# Substitutions in a minibinder against an aphid phosphatase

The target is dual specificity protein phosphatase 22-B-like isoform X2, from Aphidini.

Target sequence: MDKVIPGLFIGSFRDSKDFAQLESNQITHIISILDAPKKIYQDKKYLCIEAIDSPEQNLIQYFQTCNDFIHKARLKNQNVLIHCLAGMSRSVTIAAAYIMSATTIKLKHVLRLLKACRSISSPNEGFNKQLQYYECNYLLEVGVHHRKKEQD

Starting binder sequence: MKVTKEEYERLIREYEAQGDAEKVRRVKQAYVAFGDEISREDLRFLLNGDVESQESRYRENRSR

In silico complex, binder last:
Amino acid sequence: MDKVIPGLFIGSFRDSKDFAQLESNQITHIISILDAPKKIYQDKKYLCIEAIDSPEQNLIQYFQTCNDFIHKARLKNQNVLIHCLAGMSRSVTIAAAYIMSATTIKLKHVLRLLKACRSISSPNEGFNKQLQYYECNYLLEVGVHHRKKEQD
Amino acid sequence: MKVTKEEYERLIREYEAQGDAEKVRRVKQAYVAFGDEISREDLRFLLNGDVESQESRYRENRSR
């Protein structure tokens, strides 16, 4: 599994079952994004999301729930793993949505960061479109916030 | 207020001198991802992970 920011990790299904990695990275919270997700370790907090890696899969409906799960854990200095099957598309998409929500960093740069942390990072085209929609419709634009302040 | 290449190199040398291998690695990752396209404030957030300092931004976005 790969650390993307302090307290947030992305990885594969294999990583989510790897007890040695979970302990060494002090993972206490797991977002599991699979077609049939299951809680594996009883001592960890799970958020299980039933989703496939397909452009038609709606992930944006889960962004706020996932964001709150991640943010609450990080406020308590606890560590979150977001995983799917390969750690390439679904988990990267959920991680990107959170980072954009907690920062002023634009989607393009967030995806570059995730690629630098985990070289196989590649959301499918549908998830890229959903991330673009989320950035434009749910998040405050820095320019909009800046213009509003100047006018007042 | 963009981070210059020279500022990245300075941060790397400072963290190397402190023996902070994790911060060195993260500064290098940020350089690959952002180059001179990131603000000093966002770089600080990525390196330190101070979630409380970002709480206002998160709550504003959450409320939309």

Every structure and binding outcome here comes from prediction, and none is measured.

## Step 1: F45→W, Y58→T

With F45→W and Y58→T, predicted binding is reduced, so the starting binder remains the working design. The variant cannot be placed reliably. Binder F45, in helix 3, starts without a consistent contact, whereas Y58, in helix 4, lies against target H71, Y98, S101 and A102 and hydrogen-bonds to N67 and D68. Threonine is probably too short to fill that site, though the bulky tryptophan may also cost something.

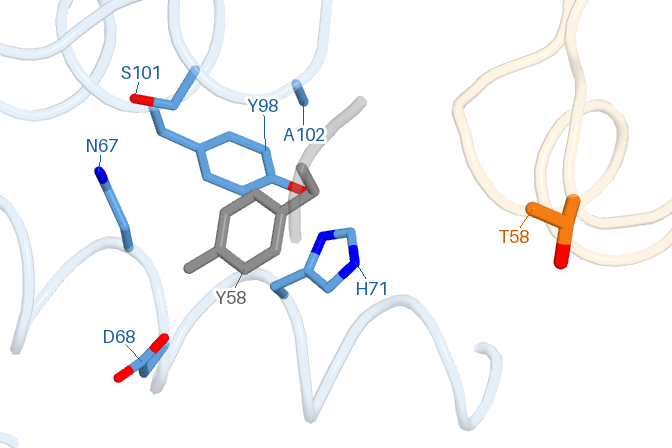
Y58→T overlaid on the earlier pose, with the old side chain gray, the new one orange, and target residues including D68, H71 and Y98 blue. Throughout, dashed lines are the polar contacts of just the one model drawn; a bond that most other predictions lack is treated as absent in the text.

## Step 2: E22→Q, R57→E

The pair E22→Q and R57→E makes predicted affinity fall sharply. In the working design, binder E22 forms a salt bridge with target K3, while binder R57 runs along target A102–T104 and hydrogen-bonds to the backbone of T103 and L140. Glutamine lacks the charge for the bridge, and glutamate cannot donate those hydrogen bonds. Either loss could matter, but the variant's pose is too uncertain to check.

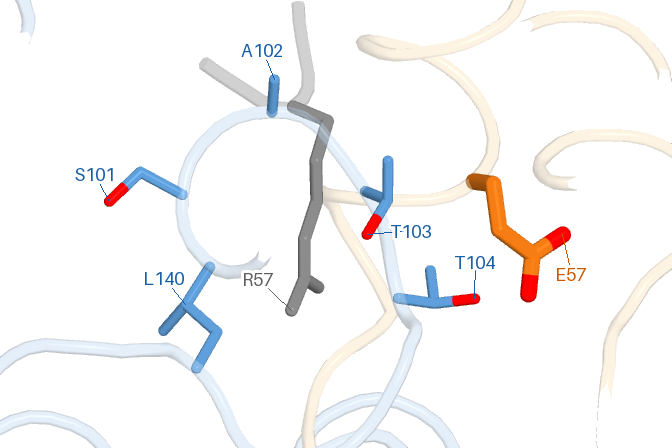
R57→E overlaid on the earlier pose, beside target A102, T103, T104 and L140.

## Step 3: R57→F

R57→F leaves predicted binding essentially unchanged, and the working design keeps arginine. The ring still covers target A102, T103 and T104, although the backbone hydrogen bonds disappear. This suggests that nonpolar contact can stand in for those bonds.

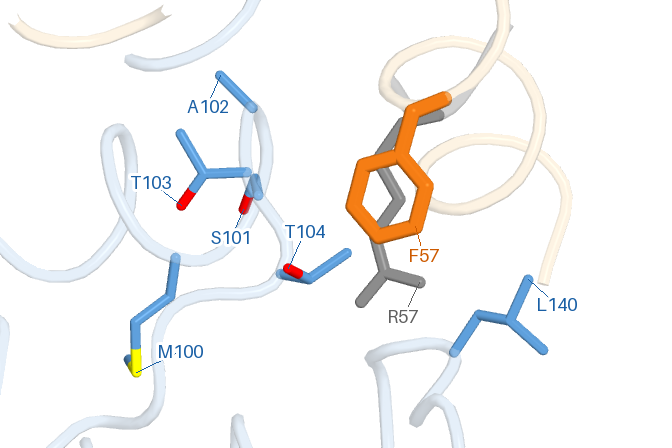
R57→F near target A102, T103, T104 and L140.

## Step 4: E22→I, L47→S, E55→K, Y58→L

After E22→I, L47→S, E55→K and Y58→L, the modelled interface deteriorates severely. No dependable pose emerges. The substitutions remove the acidic partner of target K3, reverse the charge of a side chain hydrogen-bonded to target H71, and take away the binder's Y58 ring and hydroxyl. Binder L47 only grazes target P6, so it seems the least likely cause.

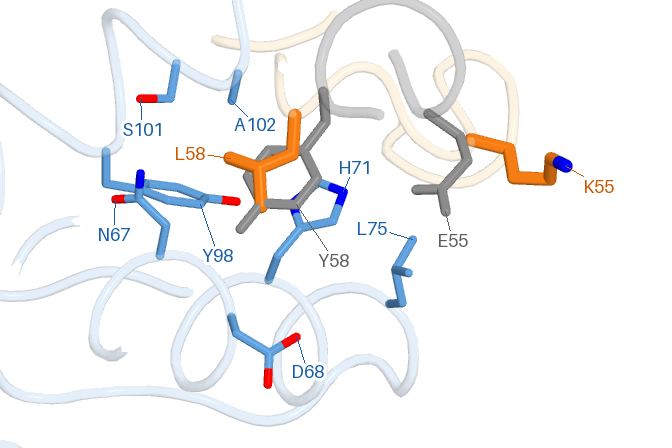
Y58→L and E55→K with target D68, H71, L75 and Y98.

## Step 5: R25→M, A33→K, N48→V, G49→T

Combining R25→M, A33→K, N48→V and G49→T greatly reduces predicted binding and leaves the binder's placement unresolved. Binder R25, N48 and G49 are marginal to the interface, but A33, in helix 2, sits against target R112 and L113. Lysine there could crowd the site and repel the arginine. Replacing the loop glycine might also strain the binder.

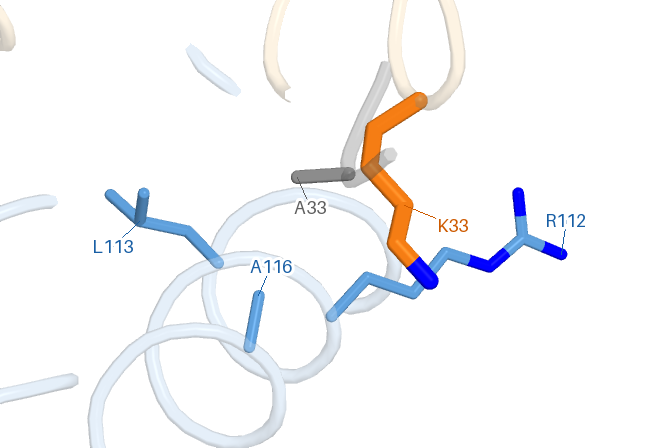
A33→K beside target R112, L113 and A116.

## Step 6: F45→M, L47→W, Y58→H, R62→H

With F45→M, L47→W, Y58→H and R62→H, predicted affinity holds about level, and the set is not adopted. The pose shifts. Neither histidine keeps a stable contact, so the binder loses its Y58 network and the salt bridge from its R62 to target D68.

Meanwhile, binder M45, W47, I38 and L46 settle against target T103, P6, I105 and I5, respectively. These largely nonpolar contacts may offset the losses, which implies that the tyrosine is not strictly required.

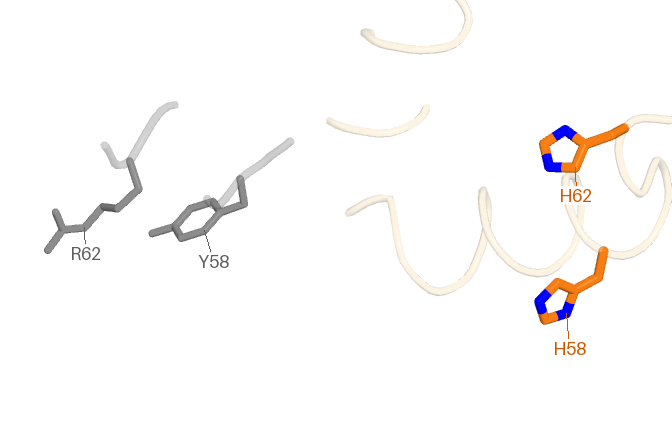
Y58→H and R62→H with the old binder overlaid on the new pose and no target residue within drawing range.

## Step 7: R64→M

Predicted binding after R64→M is about the same, so arginine stays. At the binder's C-terminus, methionine retains contact with target Y138 but gives up L139 and L140. Elsewhere, contacts form with target I5 and I105, and binder E37 loses its salt bridge to target R112. The lost interactions appear modest or replaceable.

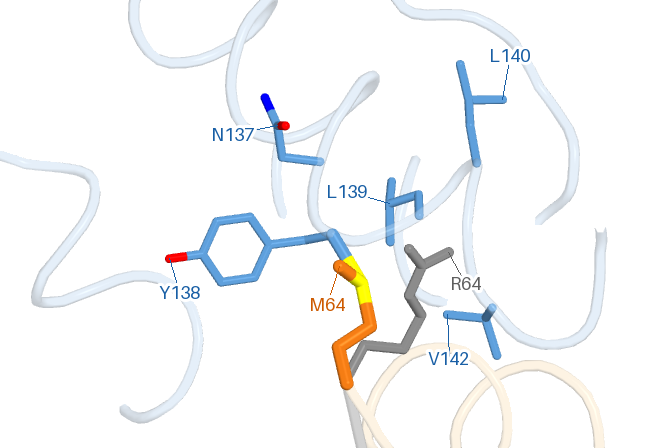
R64→M next to target Y138, L139 and L140.

## Step 8: F34→E

F34→E alone reduces predicted binding, and the variant has no trustworthy pose. Binder F34 projects from helix 2 onto target I105, H109 and L113. Glutamate offers less nonpolar surface and is costly to remove from water, which probably makes it a poor match for this mostly hydrophobic patch.

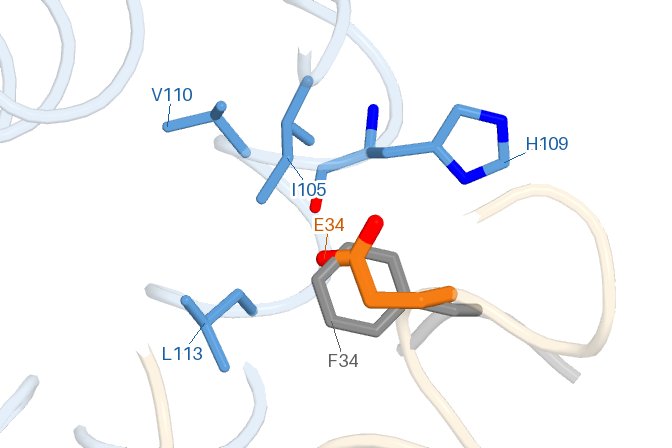
F34→E with target I105, H109, V110 and L113.

## Step 9: R25→Q, A33→D, Y58→N, R62→Y

When R25→Q, A33→D, Y58→N and R62→Y go in together, predicted affinity falls. Only the old contacts can be read with confidence. Aspartate might pair with target R112, but it also brings a charge beside target L113. In binder helix 4, asparagine lacks the broad ring of Y58, and tyrosine at 62 cannot form a salt bridge with target D68. These effects cannot be separated.

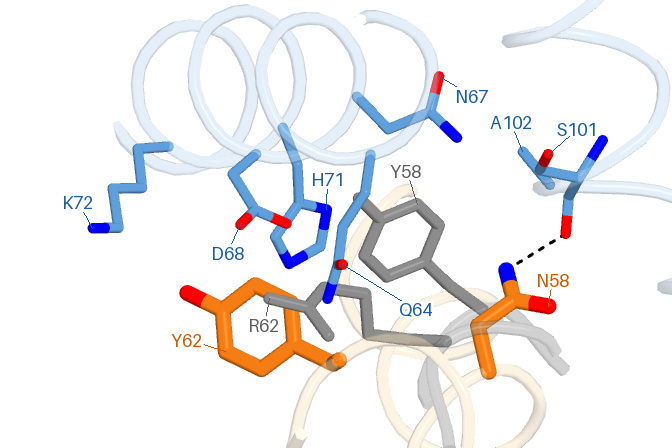
Y58→N and R62→Y near target Q64, N67, D68 and H71.

## Step 10: E37→P, N61→S

With E37→P and N61→S, the modelled interface deteriorates and the pose becomes uncertain. Binder E37 engages target H109 and R112 from a loop that proline could distort. Binder N61 hydrogen-bonds to the backbone of target S101 and L140, a span that the shorter serine may be unable to bridge.

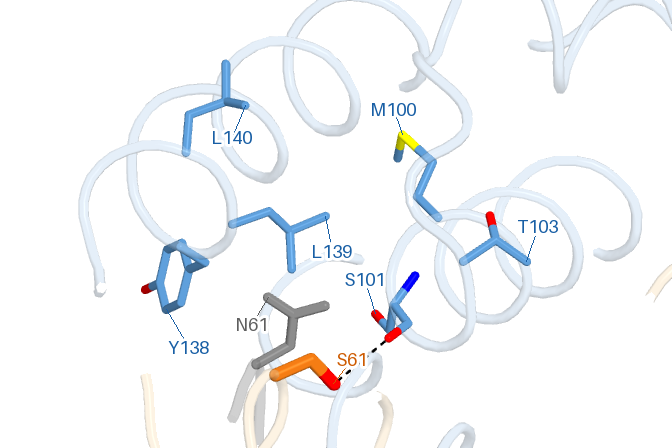
N61→S among target S101, Y138, L139 and L140.

## Step 11: L46→I

L46→I improves predicted binding and enters the working design. Leucine at this helix 3 position contacts target I105 and L113. Isoleucine keeps both and also reaches target I5. Nearby, binder I38 meets target I105, and binder F45 gains target I5 and A102.

Moving the side-chain branch closer to the backbone apparently gives a better hydrophobic fit at the same size. The gain comes despite the loss of the salt bridge between binder E37 and target R112.

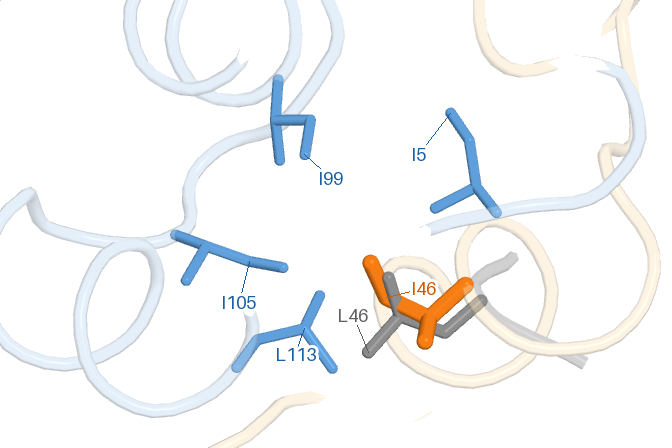
L46→I with target I5, I99, I105 and L113.

## Step 12: L47→H, V51→H, Q54→D, R57→Y

The set L47→H, V51→H, Q54→D and R57→Y brings a steep fall in predicted affinity, with no reliable placement. Binder V51 rests against target R74 and L75, where a larger, more polar histidine may fit poorly. Binder L47 and Q54 make only glancing contacts. Tyrosine replaces an arginine bonded to the backbone of target T103, but step 3 suggests that a ring is tolerable there.

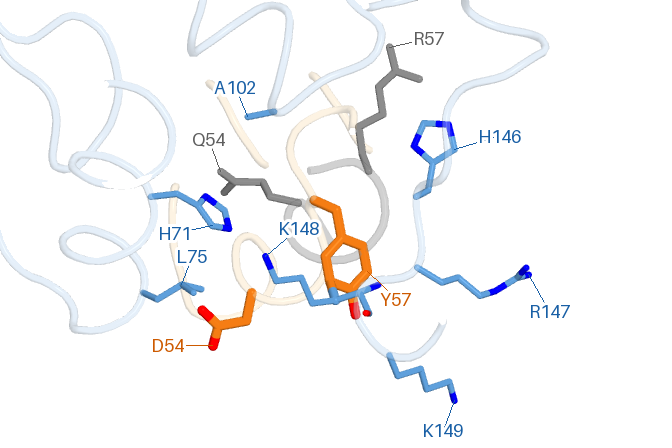
R57→Y and Q54→D with target H71, L75, A102 and H146–K149.

## Step 13: F45→L, L47→F, R57→Y, R62→D

Following F45→L, L47→F, R57→Y and R62→D, predicted binding is strongly reduced. Binder D62 puts a negative charge near target D68, replacing a salt bridge with likely repulsion. Binder L45 loses the ring's contacts with target I5, A102 and T103. Both changes are plausible causes. Less changes at binder Y57, which still meets target A102 and T104, or at binder F47, which remains peripheral.

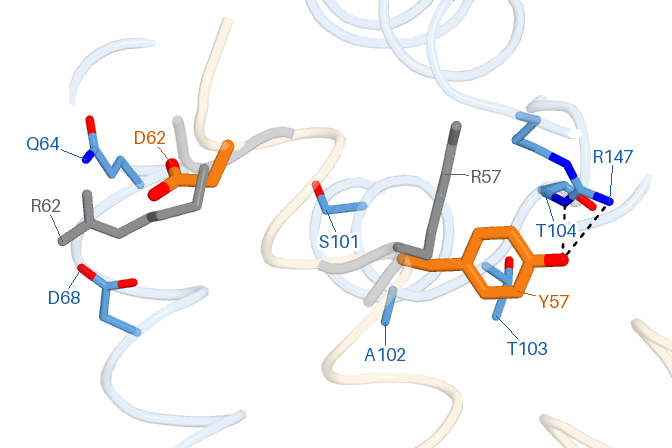
R57→Y and R62→D beside target Q64, D68, A102 and T104.

## Step 14: E37→N, F45→Y

With E37→N and F45→Y, predicted affinity rises, and both are carried forward. Binder Y45 stays against target A102 and T103, and trades contact with I5 for a hydrogen bond to target R74. Binder N37 preserves the contact with target H109 without a charge, while binder Q29 gains target A116. The new hydroxyl may help, but neither substitution is tested alone.

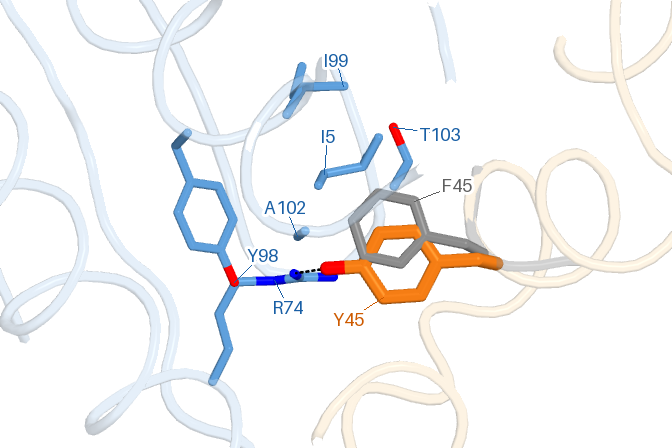
F45→Y among target I5, R74, Y98, A102 and T103.

## Step 15: R25→K, Y45→F, L47→I, E52→R

After R25→K, Y45→F, L47→I and E52→R, the modelled interface improves, and the working design takes all four. The restored binder F45 loses the hydrogen bond to target R74 and regains target I5, while the backbone of binder G49 now bonds to that arginine. The hydroxyl is evidently dispensable here.

Binder K25, I47 and R52 make little or no contact, so their direct interactions do not explain the gain. A subtle repositioning may contribute, since binder R26 and V51 newly reach target P6 and H71, respectively.

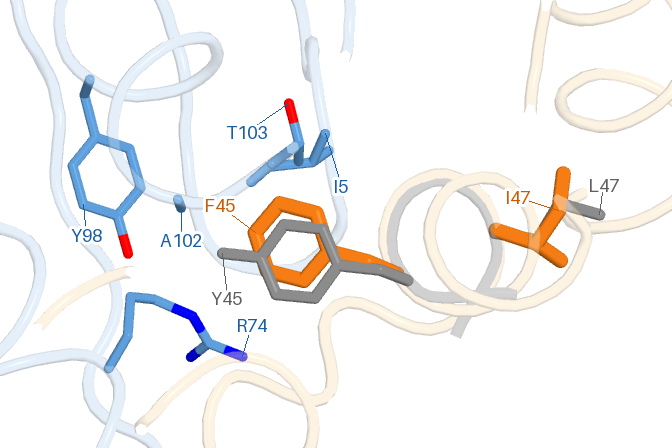
Y45→F and L47→I with target I5, R74, Y98, A102 and T103.

## Step 16: D42→L, R57→H

Together, D42→L and R57→H reduce predicted binding by a wide margin. Binder D42, in helix 3, lies along target T103–I105 and hydrogen-bonds to both the backbone and side chain of T104. Leucine cannot make those bonds and touches only target I105. Binder H57 keeps its bond to target T103 but loses T104 and L140. The combined loss around target T104 is a likely explanation.

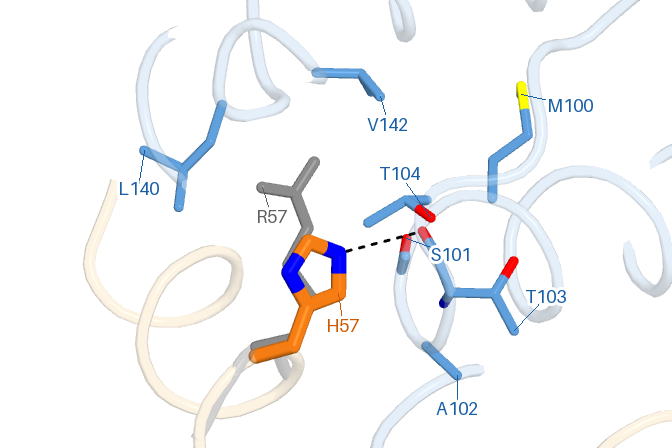
R57→H near target A102, T103, T104 and L140.

## Step 17: R26→F

On its own, R26→F causes a large fall in predicted affinity. Binder R26, in helix 2, hydrogen-bonds to the backbone of target V4 and lies against I5 and P6. Phenylalanine contacts target V4, I5, L113 and C117 but cannot donate that bond, and the bond from binder G49 to target R74 also disappears. The added nonpolar contact apparently cannot repay these losses.

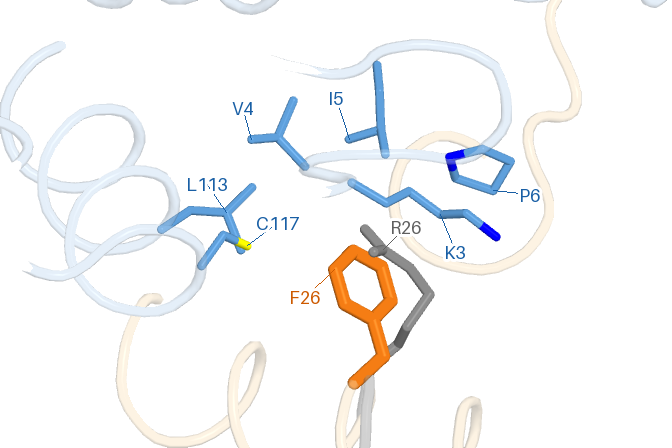
R26→F beside target V4, I5, P6, L113 and C117.

## The final design

The best design is the one from step 15, with predicted binding greatly improved over the start. It carries R25→K, E37→N, L46→I, L47→I and E52→R, while position 45 has returned to phenylalanine.

Final binder sequence: MKVTKEEYERLIREYEAQGDAEKVKRVKQAYVAFGDNISREDLRFIINGDVRSQESRYRENRSR

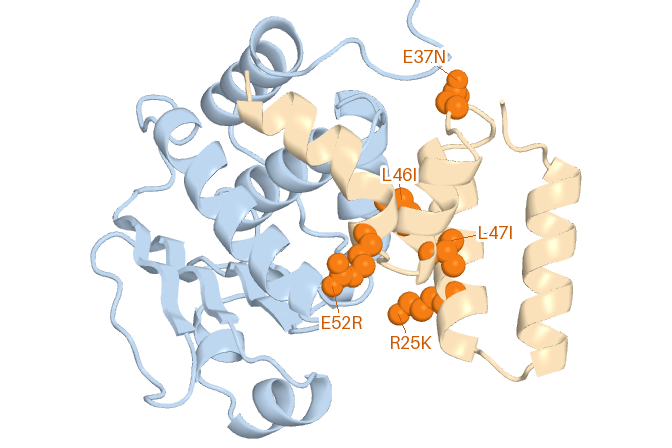
The whole final complex, with the target pale blue, the binder pale orange and side chains that differ from the start as orange spheres.

## What this target wants from a binder

The predictions favor a well-fitted hydrophobic center over target I5, I105 and L113, supplied by binder F34, I38, F45 and I46. Isoleucine at 46 is the only improvement isolated by a single substitution. Phenylalanine and tyrosine at 45 both appear in improved designs. A small residue seems preferable at binder 33, although charged replacements are tested only alongside other changes.

Around this center, the favored designs keep polar side chains that match their partners: binder R26 with the backbone of target V4, binder D42 with target T104, and binder N61 with the backbone of target S101 and L140. Binder E22 and R62 complement the charges of target K3 and D68. Of these, only the binder's R26 is tested alone.

In binder helix 4, the predictions favor keeping the compact V51 and aromatic Y58, though a shifted pose can make up for losing the tyrosine. There is room for phenylalanine at binder 57, methionine at 64 and asparagine at 37.

The clearest substitutions to avoid are glutamate at binder 34 and phenylalanine at 26. Combined substitutions also argue, less firmly, against an acid at 57 or 62, leucine at 42, proline at 37 and nonaromatic residues at 58.